# Substitutions in a nanobody modelled against a Parabacteroides distasonis protein

The starting design was a 112-residue nanobody (VHH), modelled against a glycosyl hydrolase family 28-related protein from Parabacteroides distasonis. All structures and outcomes here were computed, and none was confirmed by experiment. Numbering runs sequentially along each chain, not by an antibody scheme.

Target sequence: MKMIDVSKVRVFRGSLFVLLMLFMRIGWASNDDSTYNIVDFGAKGDGITDNTQFINRTIEACSLRGGGTVIIPEGTFLTGSILLKSKVNLFLESNAVVKGINNLEKYRSISDLNQDEAYYKVKPRNWNKALLLGDQVEGVSITGEGVIDGAHIQDKKGEEGMRGPHILSFVEIERD

Starting nanobody: EVQLVESGGGLVQAGGSLRLSCVASGITISDRIMAWYRQPPGNERDWVATIIDGGTYYADSVKGRFTVSRDNAKNTLYLQMNSLEPEDTATYYCWDAPTKIWGQGTLVTVSS

Predicted complex (target, then binder):
């Protein structure tokens, strides 16, 4: 697996446009029958509720059942770091907005999540905080017609980008 | 035809308990994502609890007081509601996520 499919999803970071062109085809039709709507796990698309736990619980539930599609429905879903899992397609419906929280403390890095020293014998440390995290995942896609709107964090001089989290941070899986 | 039929609602005093039932037909409830929602009078429908294979999830307002469970042999979803408060007054609905079917609802009234 070499790429994440981000077809038709528009990604914004701060005041800058960042278009991530990643693709991987979802080829398991049986997993398309397994859909997990984040609202059924407590998410609220009101632009105010912190949905981090609800989105991540939905992705975990999907992954533990062998993969499938996590639905982000219409609405604005404020969130911190989303932990992508293998065989999970994150599908943003029309008028769905995944909006990064404007507080860097709501974000994690891959190295925040991995405390096992054996991991770092074969992988570099990665302290980049990001909205979307993928740690040795495969079969992941982000699809649909919704929007991913990253955090808009300004420093004391009103500058963005270098102060905010990354949109996406990945550690690739090693072959054999 | 898929049907979900809720029962067990009624009038109860604050601090009391009720167990709601949702009998399913036309589907087998095992391994499915199913949920309870409630609609307080004059308000929008709110999420209460979800059950999946291997886990249960609860709204903060009911966590520790409500328990969702299912009996696969009876094809029935349950909501055990303890320590009921007047703000728990609502029509409670069973939801089957795969088919997107609602039950008819059962009214719970909690008096102070």
């Amino acid at each position: 697996m070499k790429m994440i499919d981000v077809s038709k999803v528009r990604v914004f970071r701060g005041s800058l446009f960042v278009l991530l062109m990643l693709f991987m085809r979802i080829g398991w039709a049986s997993n398309d029958d397994s859909t997990y709507n984040i609202v059924d796990f407590g998410a609220k698309g009101d632009g105010i509720t912190d949905n981090t736990q609800f989105i991540n619980r939905t992705i975990e539930a999907c992954s533990l059942r062998g993969g499938g599609t996590v639905i982000i429905p219409e609405g604005t879903f404020l969130t911190g770091s989303i932990l992508l899992k293998s065989k999970v397609n994150l599908f943003l419906e029309s008028n769905a907005v995944v909006k990064g929280i404007n507080n860097l403390e709501k974000y994690r890095s891959i190295s925040d999540l991995n405390q096992d020293e054996a991991y770092y014998k074969v992988k570099p440390r990665n302290w980049n905080k990001a909205l979307l995290l993928g740690d040795q995942v495969e079969g992941v896609s982000i699809t649909g017609e919704g929007v991913i709107d990253g955090a808009h964090i300004q420093d004391k001089k009103g500058e963005e980008g270098m102060r905010g989290p990354h949109i996406l941070s990945f550690v690739e899986i090693e072959r054999d | 035809e898929v049907q979900l039929v809720e029962s067990g609602g009624g009038l109860v005093q604050a601090g009391g308990s009720l167990r709601l039932s949702c009998v399913a037909s036309g589907i087998t409830i095992s391994d499915r994502i199913m949920a309870w929602y409630r609609q307080p009078p004059g308000n929008e429908r709110d999420w209460v609890a979800t059950i999946i294979d291997g886990g249960t999830y609860y709204a903060d307002s009911v966590k520790g007081r409500f328990t969702v469970s299912r009996d696969n042999a009876k094809n029935t979803l349950y909501l055990q509601m303890n320590s009921l408060e007047p703000e728990d007054t609502a029509t409670y609905y069973c939801w089957d996520a795969p088919t997107k079917i609602w039950g008819q609802g059962t009214l719970v009234t909690v008096s102070s």

The nanobody sat over the target's Asp40 and Phe41. Its framework Tyr37 and CDR3 Trp95 hydrogen-bonded to Asp40, while framework Trp47 and CDR2 Thr50 bonded to that residue's backbone. Trp47, Thr50, Tyr57 (CDR2) and Ile33 (CDR1) gathered around Phe41. Along a neighbouring target helix, the binder's Tyr57 met Arg57, Ile52 met Ala61, and the backbone of Asp31 bonded to Arg65. Each step altered the current lead, initially this design, and was compared with it.

## Step 1. Positions 33 and 57

Changing isoleucine 33 to arginine and tyrosine 57 to lysine was predicted to be very harmful. Both original side chains had rested on the target's Phe41, with Ile33 also against Tyr36, and the variant could not be placed reliably. Positive charges probably suited this aromatic patch poorly, although neither substitution was tested alone.

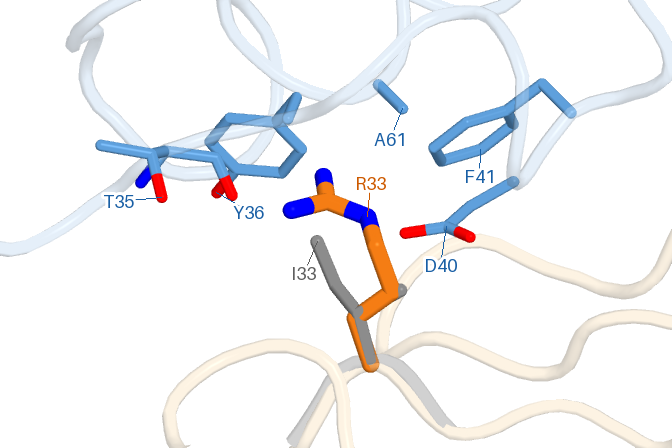
Isoleucine 33 to arginine, overlaid on the earlier pose near target Tyr36, Asp40 and Phe41, with the old side chain gray, the new one orange and target residues blue. In every panel, a dashed line is a polar contact in that particular model; the discussion ignores those that don't recur across predictions.

## Step 2. Positions 31 and 33

With aspartate 31 changed to leucine and isoleucine 33 to methionine, the design underperformed badly in silico. No dependable complex emerged to replace the one in which Asp31 bonded to the target's Arg65 and Ile33 touched Tyr36 and Phe41. Methionine preserved hydrophobicity but added length and flexibility; either substitution could have been responsible.

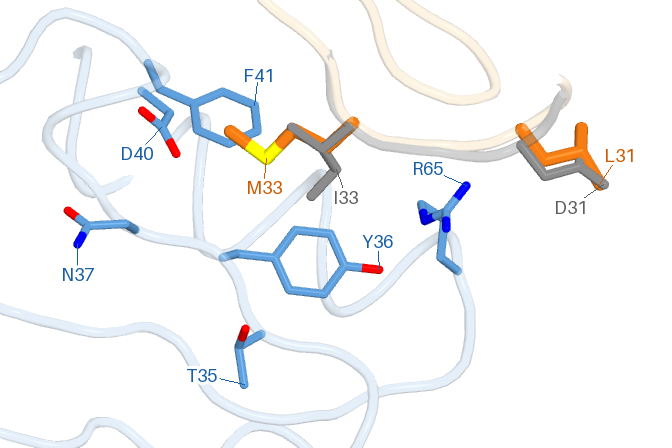
Isoleucine 33 to methionine and aspartate 31 to leucine, overlaid on the earlier pose near target Tyr36, Phe41 and Arg65.

## Step 3. Position 52

Isoleucine 52 to tyrosine, in CDR2, was predicted to do severe harm. Ile52 had lain against the target's Ala61, and the variant's placement became uncertain. The space beside that helix may have been too tight for an aromatic ring.

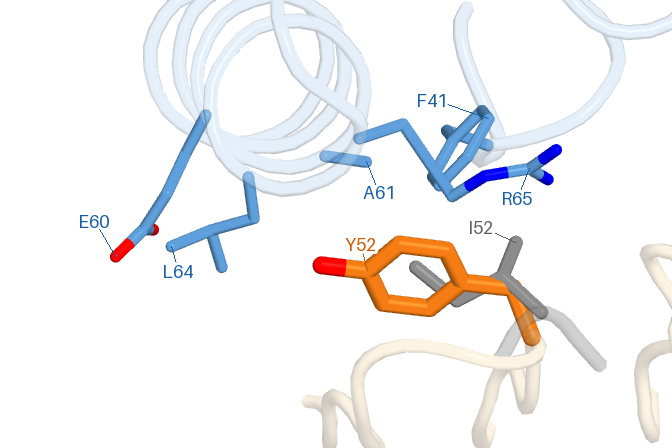
Isoleucine 52 to tyrosine, near target Phe41, Ala61 and Arg65.

## Step 4. Position 31

Aspartate 31 to tyrosine underperformed the current lead in silico. The backbone hydrogen bond to the target's Arg65 disappeared, and the new ring found no lasting partner. The binder's Asp53 gained contact with Arg65 and its Tyr57 with Ala61, apparently without compensating. A bulky side chain may have shifted CDR1.

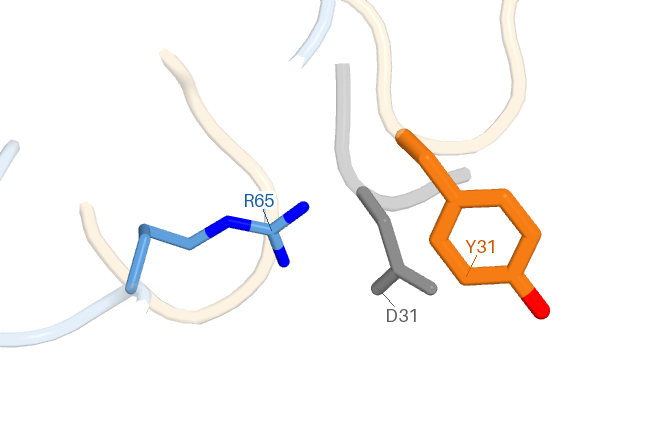
Aspartate 31 to tyrosine, beside target Arg65.

## Step 5. Position 57

A large predicted loss followed the substitution of tyrosine 57 to tryptophan. The tyrosine had spanned the target's Phe41 and Arg57, whereas tryptophan left the binding mode unresolved. Aromatic character alone was insufficient, suggesting that ring size or the hydroxyl mattered.

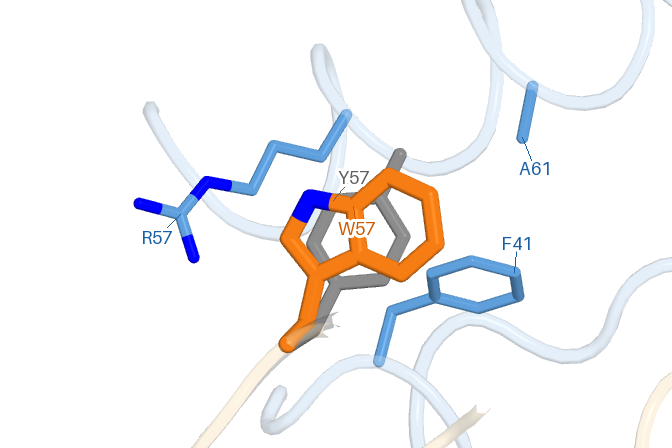
Tyrosine 57 to tryptophan, overlaid on the earlier pose near target Phe41, Arg57 and Ala61.

## Step 6. Positions 50 and 53

Threonine 50 to tyrosine with aspartate 53 to tyrosine underperformed by a wide margin in silico. Thr50 had bonded to the backbone of the target's Asp40 and touched Phe41, while Asp53 only grazed Arg65. The variant had no trustworthy placement, possibly because a ring crowded the central position 50.

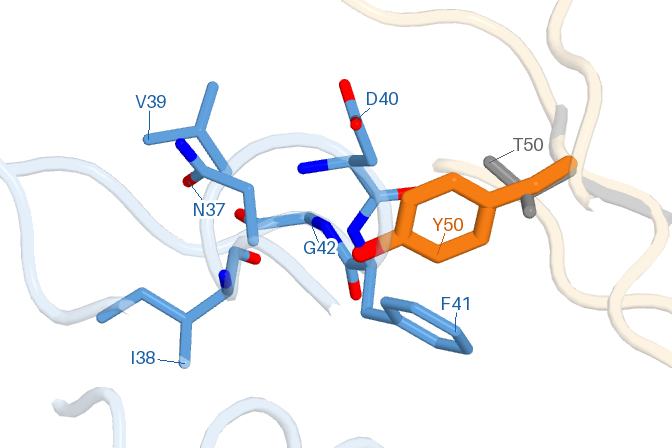
Threonine 50 to tyrosine, overlaid on the earlier pose near target Asp40, Phe41 and Gly42.

## Step 7. Position 33

Isoleucine 33 to leucine strongly outperformed the current lead in silico and was carried forward. Where isoleucine had touched the target's Tyr36 and Phe41, leucine lay against Asp40 and Phe41. The binder's Tyr57 also reached Ala61, and its Lys63 no longer sat near the like-charged target Arg57. Moving the branch point one carbon outward probably let an equally sized hydrophobic group fit better.

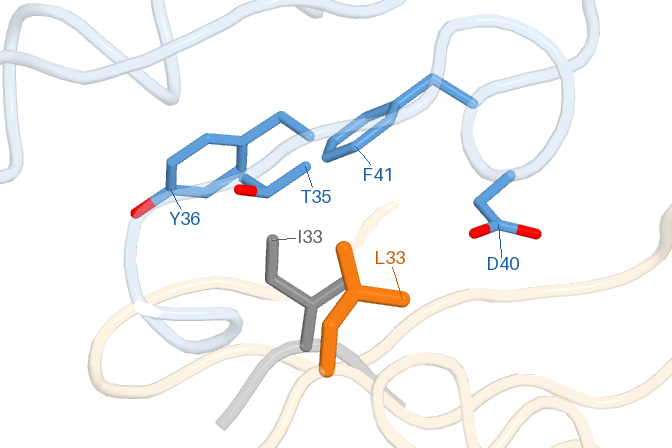
Isoleucine 33 to leucine, near target Tyr36, Asp40 and Phe41.

## Step 8. Positions 52, 53, 57 and 98

Isoleucine 52 to valine, aspartate 53 to asparagine, tyrosine 57 to arginine and proline 98 to phenylalanine were together predicted to be highly harmful. In the current lead, Ile52 touched the target's Arg65, Asp53 formed a salt bridge with it, Tyr57 covered Phe41 and Ala61, and Pro98 in CDR3 skimmed Asp32. The variant could not be positioned with confidence. Removing a negative charge and adding a positive one beside an arginine-bearing helix was a plausible cause.

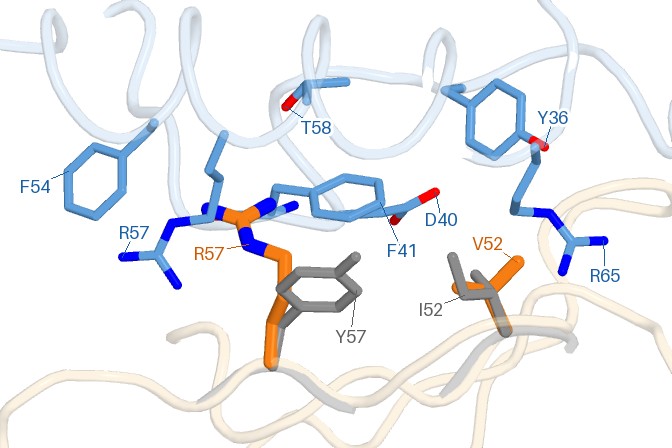
Tyrosine 57 to arginine and isoleucine 52 to valine, overlaid on the earlier pose near target Phe41, Arg57 and Arg65.

## Step 9. Position 52

The design carrying isoleucine 52 to glutamate underperformed sharply in silico. Glutamate could in principle have paired with the target's Arg65, which Ile52 had touched, but no convincing complex formed. With Phe41 and Ala61 nearby, the position appeared to need a compact nonpolar group.

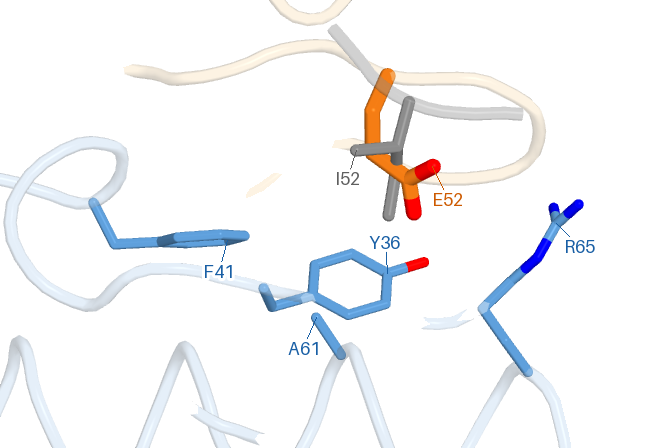
Glutamate replacing isoleucine 52, near target Phe41, Ala61 and Arg65.

## Step 10. Positions 57 and 98

Combining tyrosine 57 to tryptophan with proline 98 to leucine was predicted to be very damaging. Tyr57 had contacted the target's Phe41 and Ala61, and Pro98 had only brushed Asp32. The variant's orientation was unreliable, as in step 5, so the tryptophan may have sufficed to explain the result.

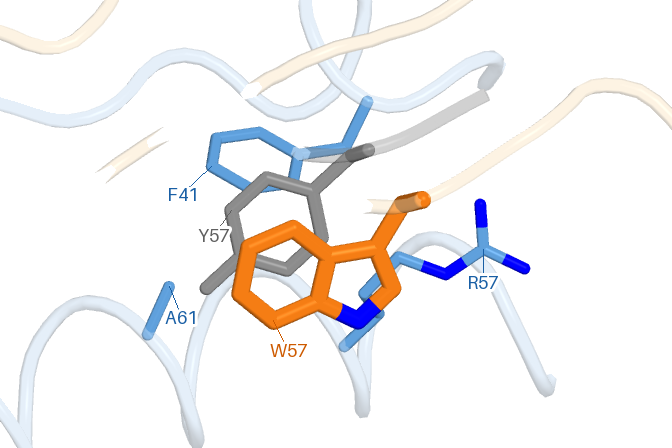
Tyrosine 57 to tryptophan, near target Phe41, Arg57 and Ala61.

## Step 11. Position 50

On its own, threonine 50 to histidine fell far below the current lead in silico. Threonine had bonded to the backbone of the target's Asp40, and histidine gave no settled arrangement. Although it can also form hydrogen bonds, its ring probably could not match the hydroxyl's short reach.

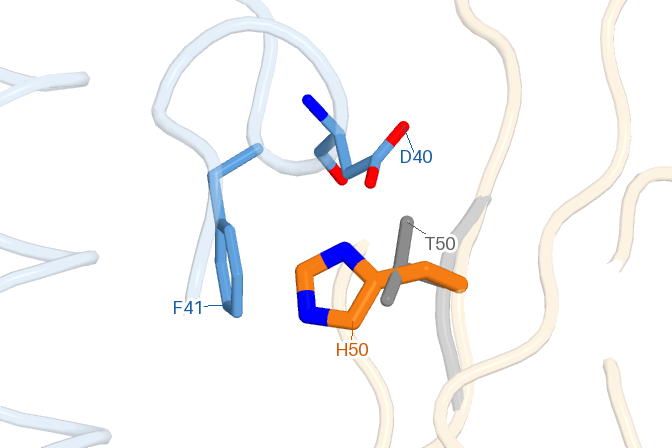
Threonine 50 to histidine, overlaid on the earlier pose beside target Asp40 and Phe41.

## Step 12. Positions 31 and 99

Aspartate 31 to glycine with threonine 99 to arginine was predicted to be helpful, and both entered the current lead. Asp31 had by then retained only marginal contact with the target's Asp33 and Arg65, whereas Gly31 restored the backbone bond to Arg65. Position 99, in CDR3, made no persistent contact before or after. The binder's Tyr57 moved from Ala61 to the target's Arg57, and salt bridges from binder Asp46 to Lys44 and binder Asp53 to Arg65 were lost. The restored bond may have contributed, but the substitutions were not separated.

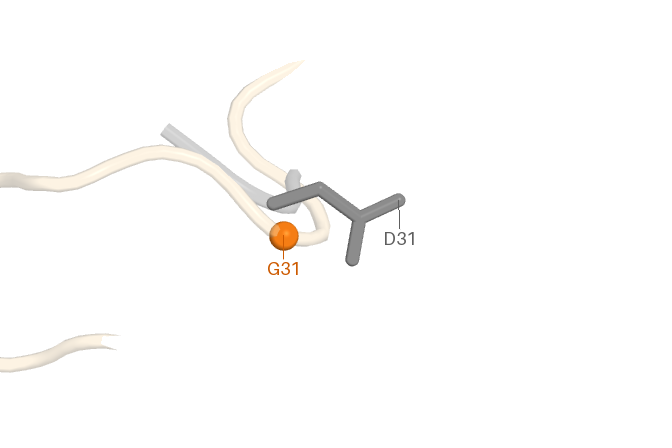
Aspartate 31 to glycine, with no target residue close enough to be drawn.

## Step 13. Positions 33, 50, 53 and 58

Leucine 33 to isoleucine, threonine 50 to serine, aspartate 53 to serine and tyrosine 58 to aspartate jointly underperformed by a large margin in silico. Leu33 had touched the target's Tyr36, Asp40 and Phe41, and Thr50 had bonded to the Asp40 backbone. The CDR2 residues Asp53 and Tyr58 lay at the fringes of Arg65 and Arg57, respectively. No credible docking remained. Reversing step 7 probably contributed, but could hardly explain everything, since the starting design had docked with isoleucine.

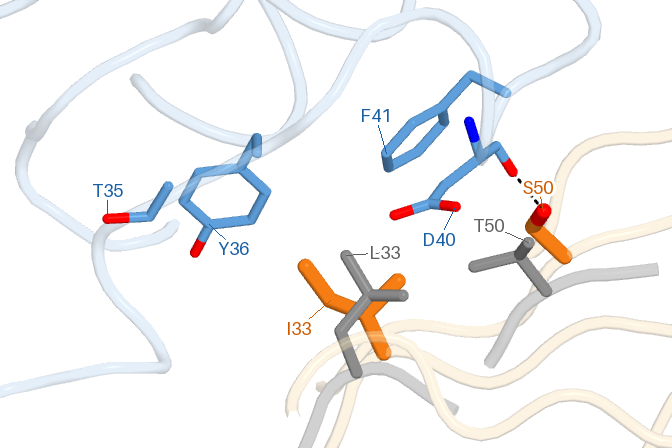
Leucine 33 to isoleucine and threonine 50 to serine, near target Tyr36, Asp40 and Phe41.

## Step 14. Position 100

Lysine 100 to tyrosine, in CDR3, was predicted to be severely harmful. The lysine had no steady partner on the target, yet the variant lost its defined placement. The contacts did not explain this result.

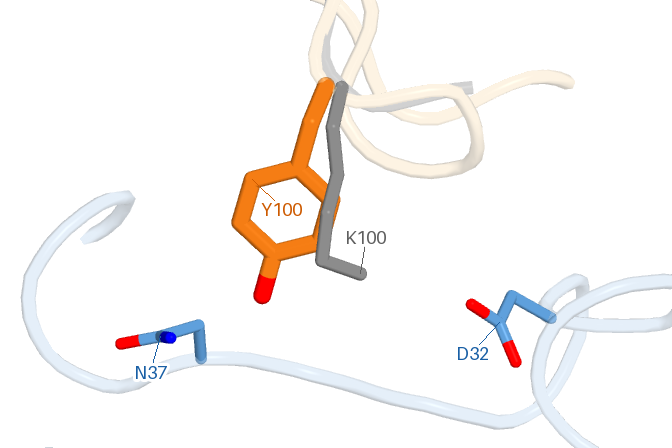
Lysine 100 to tyrosine, overlaid on the earlier pose near target Asp32 and Asn37.

## Step 15. Position 31

Glycine 31 to serine was predicted to be harmless but offered no gain, so glycine stayed. Both residues bonded to the target's Arg65 through the backbone, which may explain why a small side chain made little difference.

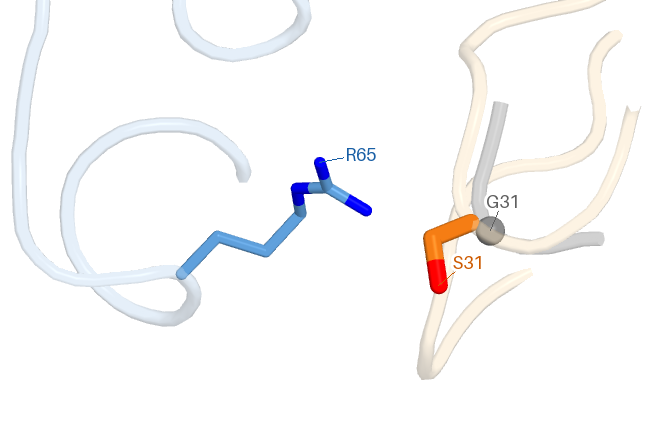
Glycine 31 to serine, beside target Arg65.

## Step 16. Positions 28, 32, 52 and 55

Threonine 28 to asparagine, arginine 32 to lysine, isoleucine 52 to valine and glycine 55 to leucine together outperformed the current lead in silico, and all were kept. In CDR1, Lys32 formed a salt bridge with the target's Asp33, while in CDR2, Leu55 settled against Ala61; neither predecessor had held a steady contact. Val52 preserved the contact with Arg65, and the binder's Asp53 regained its salt bridge there. Position 28 stayed out of contact. Added charge pairing and hydrophobic coverage probably helped, though no single substitution could be credited.

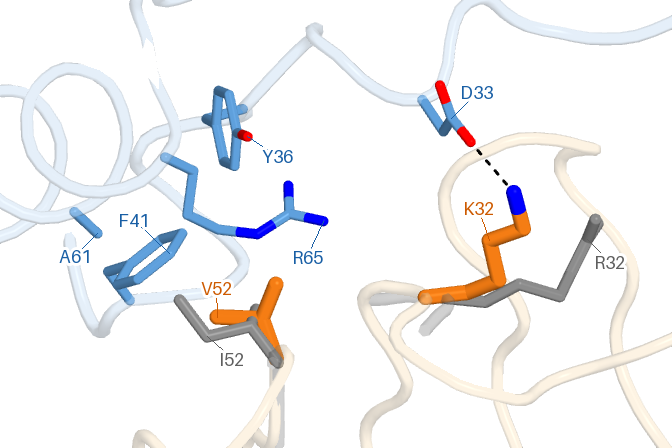
Isoleucine 52 to valine and arginine 32 to lysine, near target Asp33, Ala61 and Arg65.

## Step 17. Positions 50 and 98

Pairing threonine 50 to histidine with proline 98 to histidine produced a steep predicted decline. Thr50 had held the backbone of the target's Asp40, and Pro98 had lightly touched the loop from Ser30 to Asp33. The complex became poorly defined, consistent with the effect of His50 alone in step 11.

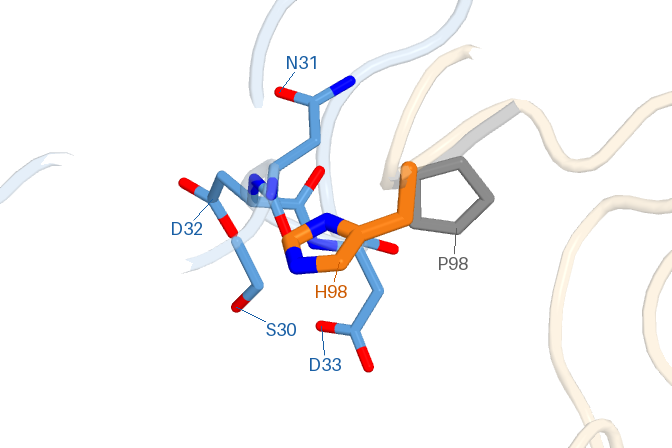
Proline 98 to histidine, overlaid on the earlier pose near target Ser30, Asn31, Asp32 and Asp33.

## Step 18. Positions 50 and 53

Threonine 50 to asparagine with aspartate 53 to glutamine greatly underperformed in silico. Asn50 kept the bond to the backbone of the target's Asp40, but Gln53 scarcely reached Arg65, with which aspartate had formed a salt bridge. The binder's Gly31 and Val52 also lost Arg65. Val52 moved onto Tyr36 and Phe41, and Leu33 exchanged Asp40 for Tyr36. Disengagement from Arg65 probably contributed, whichever substitution caused it.

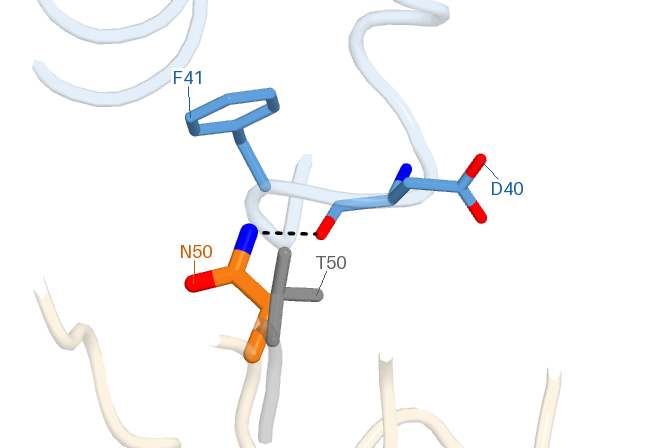
Threonine 50 to asparagine, beside target Asp40 and Phe41.

## The resulting design

The design from step 16 was the best overall. It far outperformed the start in silico and had a confidently predicted interface, carrying Asn28, Gly31, Lys32, Leu33, Val52, Leu55 and Arg99.

Final nanobody: EVQLVESGGGLVQAGGSLRLSCVASGINISGKLMAWYRQPPGNERDWVATIVDGLTYYADSVKGRFTVSRDNAKNTLYLQMNSLEPEDTATYYCWDAPRKIWGQGTLVTVSS

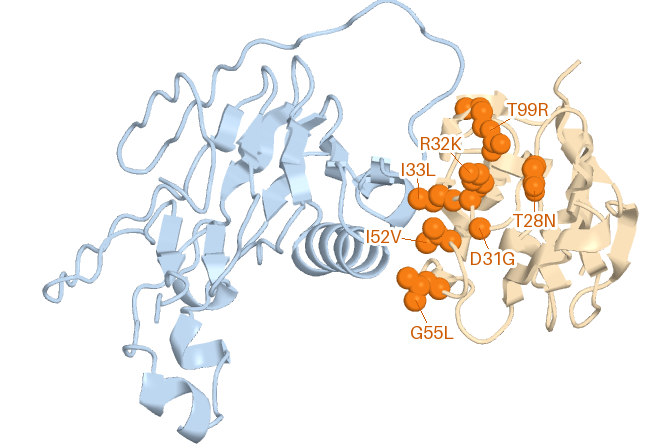
The whole final complex, with the target pale blue, the binder pale orange and side chains that differ from the start as orange spheres.

## What the predictions favored

The predictions favored a close fit around the target's Asp40 and Phe41. The binder's Tyr37, Trp47 and Trp95 supplied hydrogen bonds to Asp40, although they were never varied. Phe41 was best served by leucine at binder position 33 and tyrosine at 57. Position 50 favored threonine, with its short hydroxyl-bearing side chain; every variant that replaced it fared much worse.

Along the target's helix, the preferred arrangement surrounded Arg65 with a backbone bond from glycine or serine at 31, a compact aliphatic residue at 52 and aspartate at 53. Leucine at 55 against Ala61 and lysine at 32 opposite the target's Asp33 extended the interface, with support only as part of a group of substitutions.

The predictions argued against tyrosine at 31 or 52, glutamate at 52, rings at 50, tryptophan at 57 and tyrosine at 100. Positive charges at 33 and 57 also appeared best avoided, though they were tested only alongside other substitutions.